Scientist: The starting design is an antibody Fv against a plasmid-derived single-stranded DNA-binding protein from Alphaproteobacteria.

The target sequence is MRSVNRHTLLGHVGNIIPFENVLKVNIATNREWQADGERKSATDWVQVTILDKKQAEWIEEHVGQGDLVYVESRISNSSYERDGERVYATDVIAQLFNLVSKKVA

The starting Fv is VH: QVQLVQSGAEVKKPGASVKVSCKASGYTGPLAIDHWVRQAPGQGLEWMGRIFPYDGETKYAPRLQDRVTMTRDTSTSTVYMELSSLRSEDTAVYYCARSLISAGEPMGYWGQGTTVTVSS VL: DVVMTQSPLSLPVTLGQPASISCKSSQSYKEKFSKRLFNWFQQRPGQSPRRLIYEASKRDSGVPDRFSGSGSGTDFTLKISRVEAEDVGVYYCMQTLGSLSTFGQGTRLEIK

How does it sit?

Colleague: All structures and binding effects here are computed, not measured. Numbering is sequential along each chain; binder residues carry VH or VL, and unlabelled ones are the target's.

CDR-H3 lies at the centre, with VH S99, VH I101 and VH P106 around target F19, while VH H35 and VH S99 hydrogen-bond to E20. CDR-H1 runs along the strand containing S79, CDR-H2 reaches L51 and K53, and CDR-L1 covers I16 through P18. This is our first baseline.

Scientist: What happens with VH S99→K/VL L37→V/VL S99→T?

Colleague: It ranks far lower, with no reliable placement on the target. VH S99 originally touches F19 and bonds to E20, and lysine may be too long there despite its complementary charge. The VL substitutions, beside P18 and N21, could also contribute.

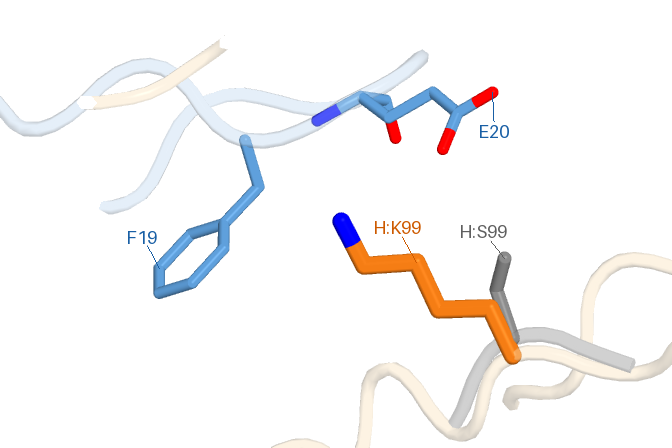
VH S99→K near target F19 and E20, with the old side chain gray, the new one orange and target residues blue. These views use one predicted model apiece and draw its polar contacts as dashes; the text follows the consensus of the predictions, so the two can differ.

Scientist: And VH I101→W/VL F33→D?

Colleague: Far lower too, and the docking is uncertain. Tryptophan may crowd the place where VH I101 meets F19 and V22, while aspartate puts a charge where VL F33 covers nonpolar I16 and P18.

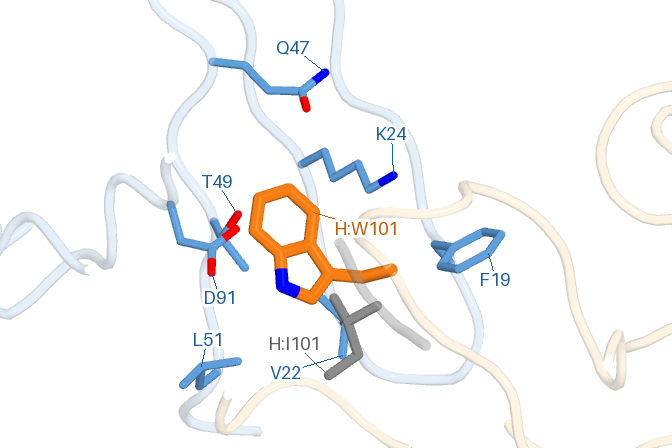
VH I101→W among target F19, V22 and K24.

Scientist: How about VH S99→D/VH P106→A?

Colleague: This mutant ranks far lower and yields no dependable structure. Aspartate would plausibly repel E20, the serine's hydrogen-bond partner, and alanine offers F19 less surface than proline does.

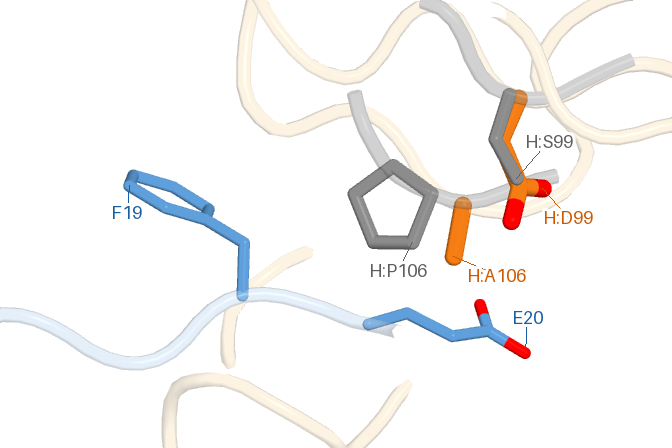
VH S99→D/VH P106→A beside target F19 and E20.

Scientist: What does VH R50→N/VL R36→Y do?

Colleague: It ranks higher and becomes the baseline. VL Y36 lies against I17 and P18 as arginine did, and an aromatic ring probably suits that nonpolar patch better. VH N50 gives up faint contact with N21 and K53, while VH F52 shifts from V22 to L51. Either substitution could be responsible.

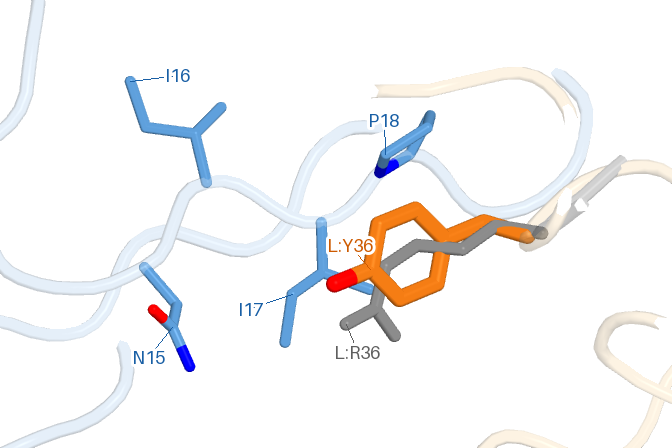
VL R36→Y beside target I17 and P18.

Scientist: From there, VH F52→L/VH E57→D/VL D60→S?

Colleague: Higher again, so all three carry forward. The contacts don't explain why. VH L52 only grazes L51, which the phenylalanine rested against, VH D57 lacks the glutamate's salt bridge to K53 in this model, and VL position 60 has no consistent contact either way.

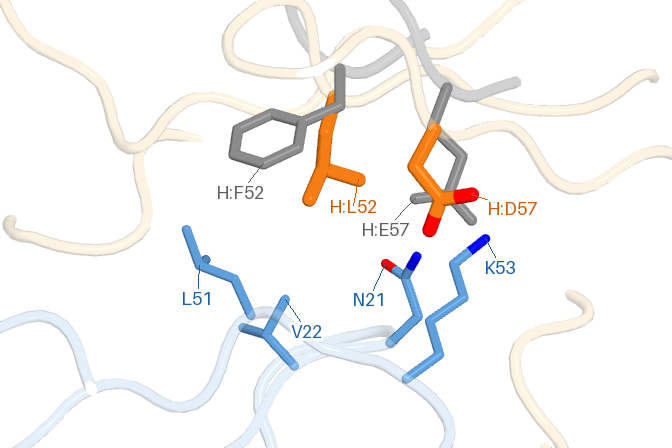
VH F52→L/VH E57→D near target N21, V22, L51 and K53.

Scientist: Where does VH G104→I/VL Y36→H fall?

Colleague: It ranks lower. VH I104 rests against F19 and K24, which glycine scarcely reached, but VH P106 loses contact with E20. VL H36 still meets I17 and P18, though its smaller, more polar ring may cover them less well.

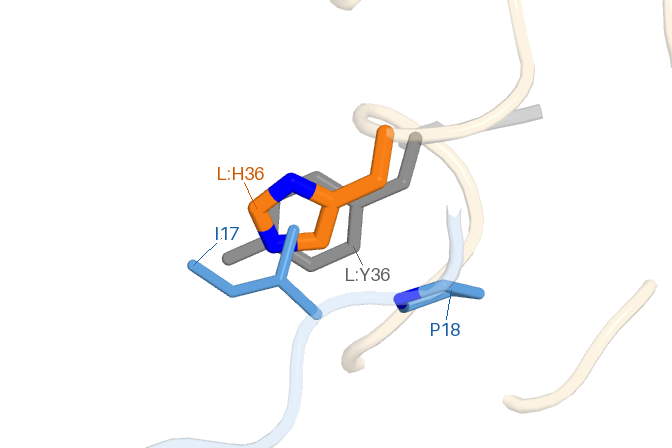
VL Y36→H beside target I17 and P18.

Scientist: What about VH P30→D/VH N50→R?

Colleague: That pair ranks higher and is kept, restoring the original arginine. VH D30 gives up proline's contacts with S76 and I93, and VH R50 only brushes N21 and K53. Elsewhere, VH Y54 gains a hydrogen bond to N21 and VH I33 reaches F19, so the benefit may be indirect.

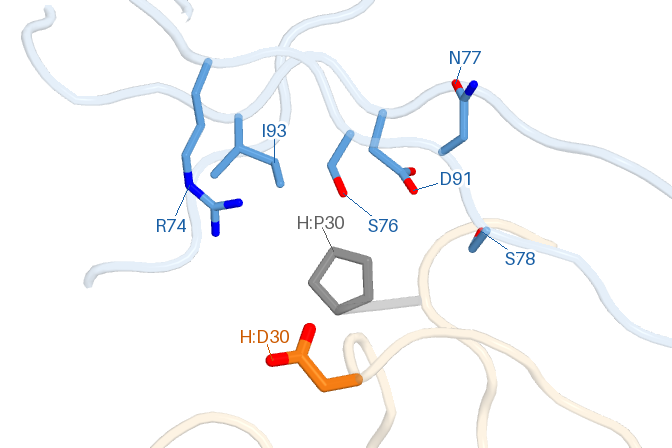
VH P30→D near target R74, S76 and I93.

Scientist: And VH P53→L/VH G104→N?

Colleague: The mutant ranks higher and takes over as baseline. VH N104 settles against F19, which glycine hardly met, while VH position 53 stays off the target. The added contact may help, but isoleucine also reached F19 in a lower-ranked mutant, and VH L53 could act through loop shape.

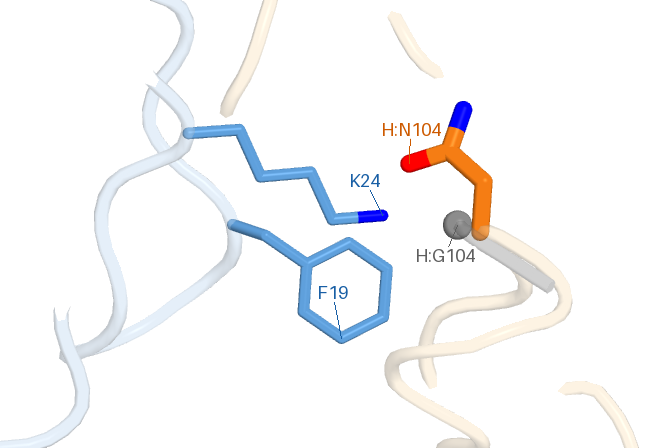
VH G104→N beside target F19 and K24.

Scientist: How does VH S102→L/VL K30→Y compare?

Colleague: It ranks lower. Leucine touches A89 and D91 but cannot replace the serine's hydrogen bonds to S78 and D91. Covering a carboxylate without giving it a partner is probably costly, even though VL Y30 makes fuller contact with E61 than lysine did.

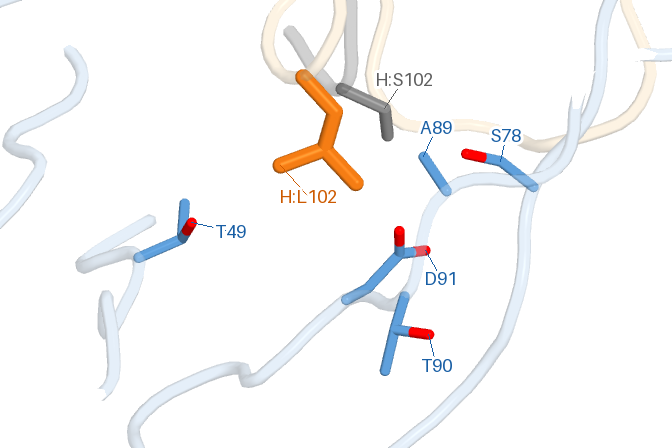
VH S102→L among target S78, A89 and D91.

Scientist: Suppose we take VH L100→I/VH I101→L.

Colleague: That also ranks lower. Both positions keep their partners, Y80 for the first and F19, V22 and K24 for the second. However, VH S102 loses its bond to D91, VH Y54 its bond to N21, and VH D57 the salt bridge it makes with K53 in the baseline. Altered branching may shift how the Fv sits.

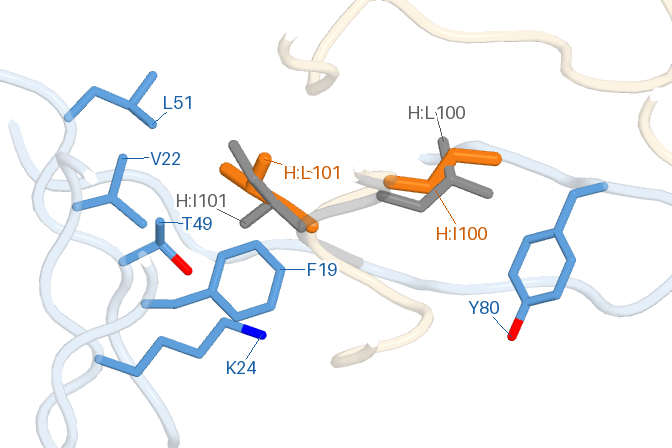
VH L100→I/VH I101→L near target F19, V22, K24 and Y80.

Scientist: What comes of VH G26→N/VH G29→Y?

Colleague: A lower rank. VH N26 still hydrogen-bonds to E81, but glycine's backbone-to-backbone bond is gone, as is the one between VH T28 and S79. VH Y29 takes up contact with S78 while VH Y27 loses it. The glycines may let this loop pair with the target strand.

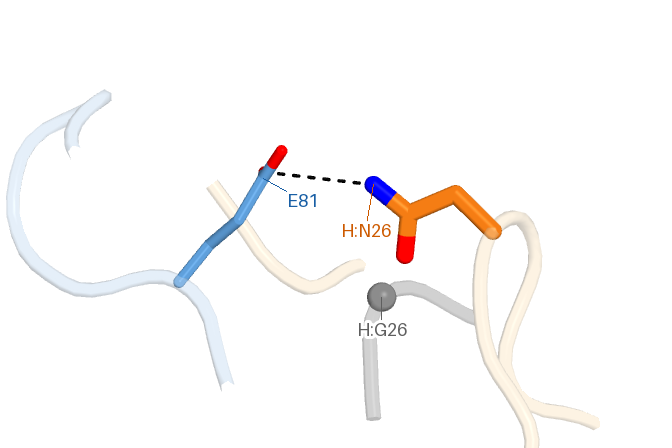
VH G26→N beside target E81, with the old binder laid onto the new pose.

Scientist: And VH G26→Y/VH S99→I?

Colleague: This one ranks far lower. Tyrosine forfeits the backbone bond and merely skims E81 and R86. Isoleucine touches F19 and E20 but has no hydroxyl to bond with the latter. VH Y54 and VH D57 also lose their polar links to N21 and K53.

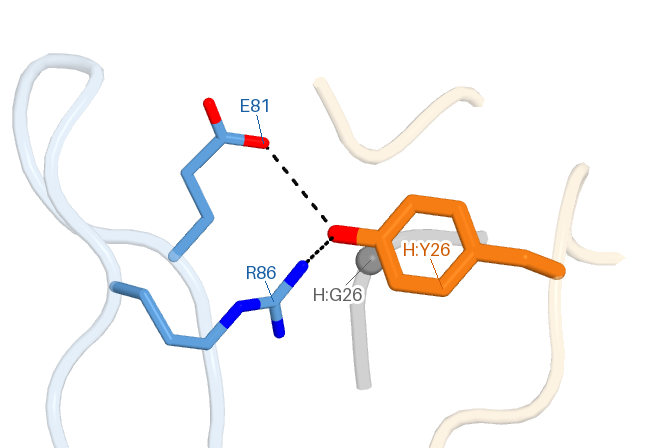
VH G26→Y near target E81 and R86, with the old binder laid onto the new pose.

Scientist: What about VH S99→K/VH I101→N?

Colleague: It ranks far lower, without a trustworthy pose to inspect. Lysine may again be too long beside E20, and polar asparagine seems a poor match for F19 and V22, which isoleucine covers.

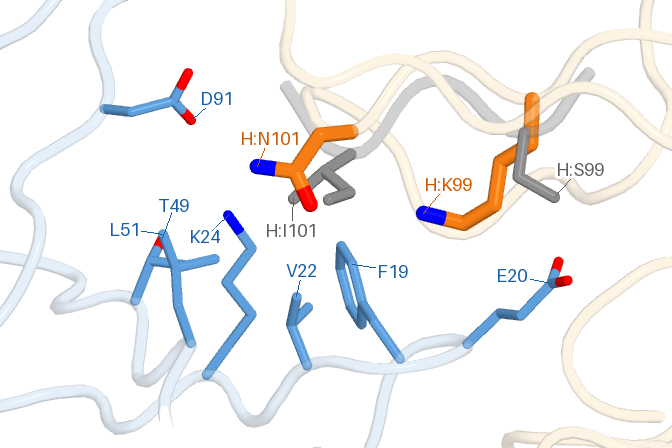
VH S99→K/VH I101→N among target F19, E20, V22 and K24.

Scientist: How does VH G26→K/VH P106→Y fare?

Colleague: Far lower than the baseline. Lysine trades the backbone bond to E81 for a salt bridge, and tyrosine touches E20 as well as proline's partner, F19. Yet VH Y54 and VH D57 lose their bonds to N21 and K53, suggesting that the added bulk disturbs the wider fit.

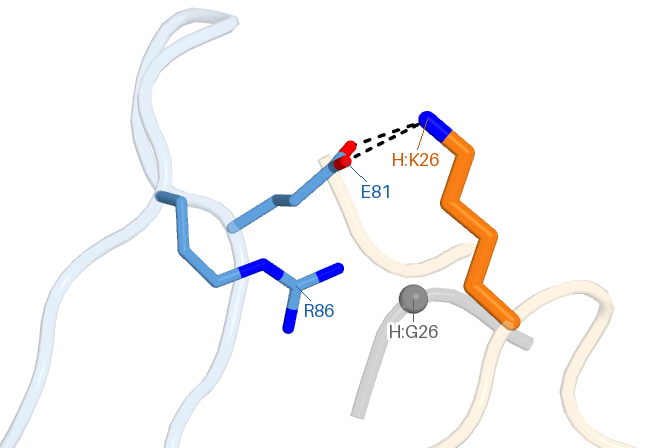
VH G26→K near target E81 and R86.

Scientist: And VH Y54→I/VH E105→L?

Colleague: The pair ranks lower. VH I54 keeps the contact with L51 but cannot hydrogen-bond to N21. VH L105 exchanges a salt bridge with R82 for glancing contact with F19 and Y80. Either polar loss could matter.

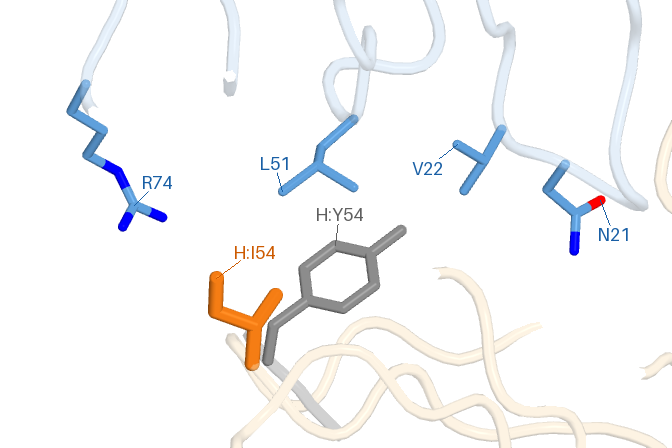
VH Y54→I near target N21, V22 and L51.

Scientist: Where does VH I101→T/VL F33→W land?

Colleague: It ranks much lower. Threonine retains F19 and the backbone bond to K24 but no longer reaches V22, and VH Y54 loses its bond to N21. VL W33 adds L23 to the phenylalanine's contacts with I16, P18 and E60, apparently without compensating.

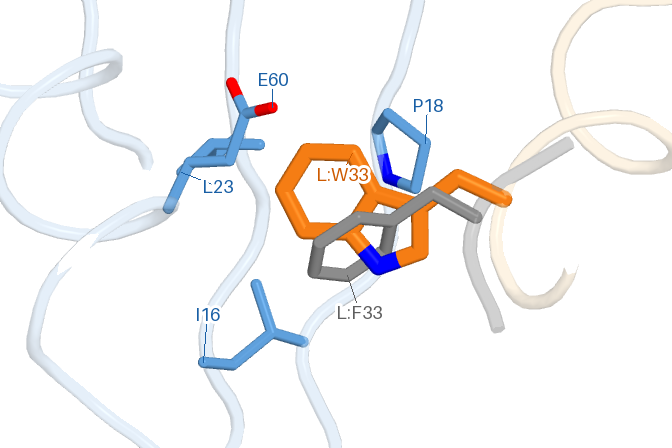
VL F33→W among target I16, P18, L23 and E60.

Scientist: What of VH I33→P/VH L100→V/VH I101→V?

Colleague: That mutant ranks far lower. VH V101 keeps F19 and K24 but, like threonine, misses V22, which suggests that reach matters here. VH P33 largely withdraws from E20, while VH V100 still meets Y80. The bonds from VH Y54 to N21 and VH S102 to D91 also disappear.

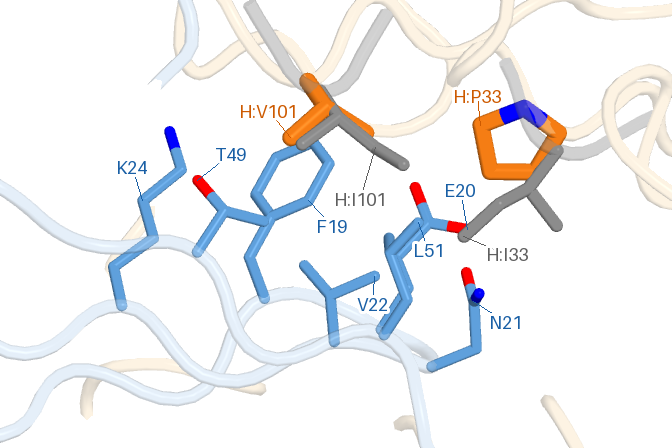
VH I33→P/VH I101→V near target F19, E20, N21 and V22.

Scientist: Which design ranks highest overall?

Colleague: The one carrying VH P30→D/F52→L/P53→L/E57→D/G104→N and VL R36→Y/D60→S. It ranks far higher than the start, and its interface is predicted with confidence.

Its sequence is VH: QVQLVQSGAEVKKPGASVKVSCKASGYTGDLAIDHWVRQAPGQGLEWMGRILLYDGDTKYAPRLQDRVTMTRDTSTSTVYMELSSLRSEDTAVYYCARSLISANEPMGYWGQGTTVTVSS VL: DVVMTQSPLSLPVTLGQPASISCKSSQSYKEKFSKYLFNWFQQRPGQSPRRLIYEASKRSSGVPDRFSGSGSGTDFTLKISRVEAEDVGVYYCMQTLGSLSTFGQGTRLEIK

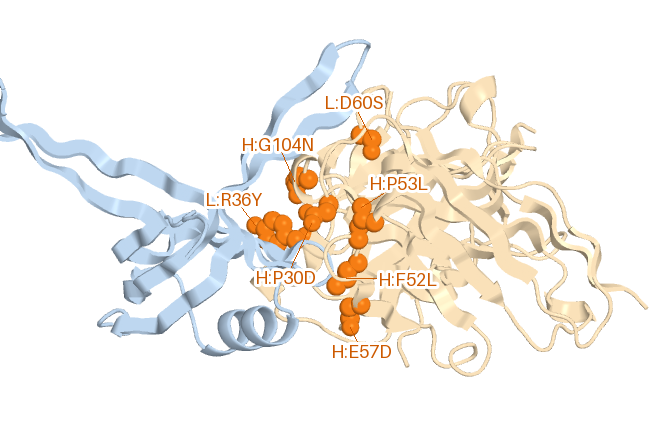
The whole final complex, with the target pale blue, the binder pale orange and side chains that differ from the start as orange spheres.

Scientist: So what does this target want from a binder?

Colleague: The substitutions come in groups, so preferences at single positions are inferences. The predictions favor a close fit around target F19, E20 and V22: a small hydrogen-bonding serine at VH 99, isoleucine at VH 101 and proline at VH 106, with asparagine accommodated at VH 104. They also favor the aromatic rings of VL F33 and VL Y36 over I16 through P18.

Around that core, they favor matched polar partners: VH S102 with S78 and D91, VH Y54 with N21, VH D57 with K53, and VH E105 with R82. Glycine at VH 26 appears to suit backbone pairing with E81.

They disfavor charge or bulk at VH 99, a larger, shorter, polar or differently branched residue at VH 101, and trading hydrogen bonds or salt bridges for extra nonpolar contact.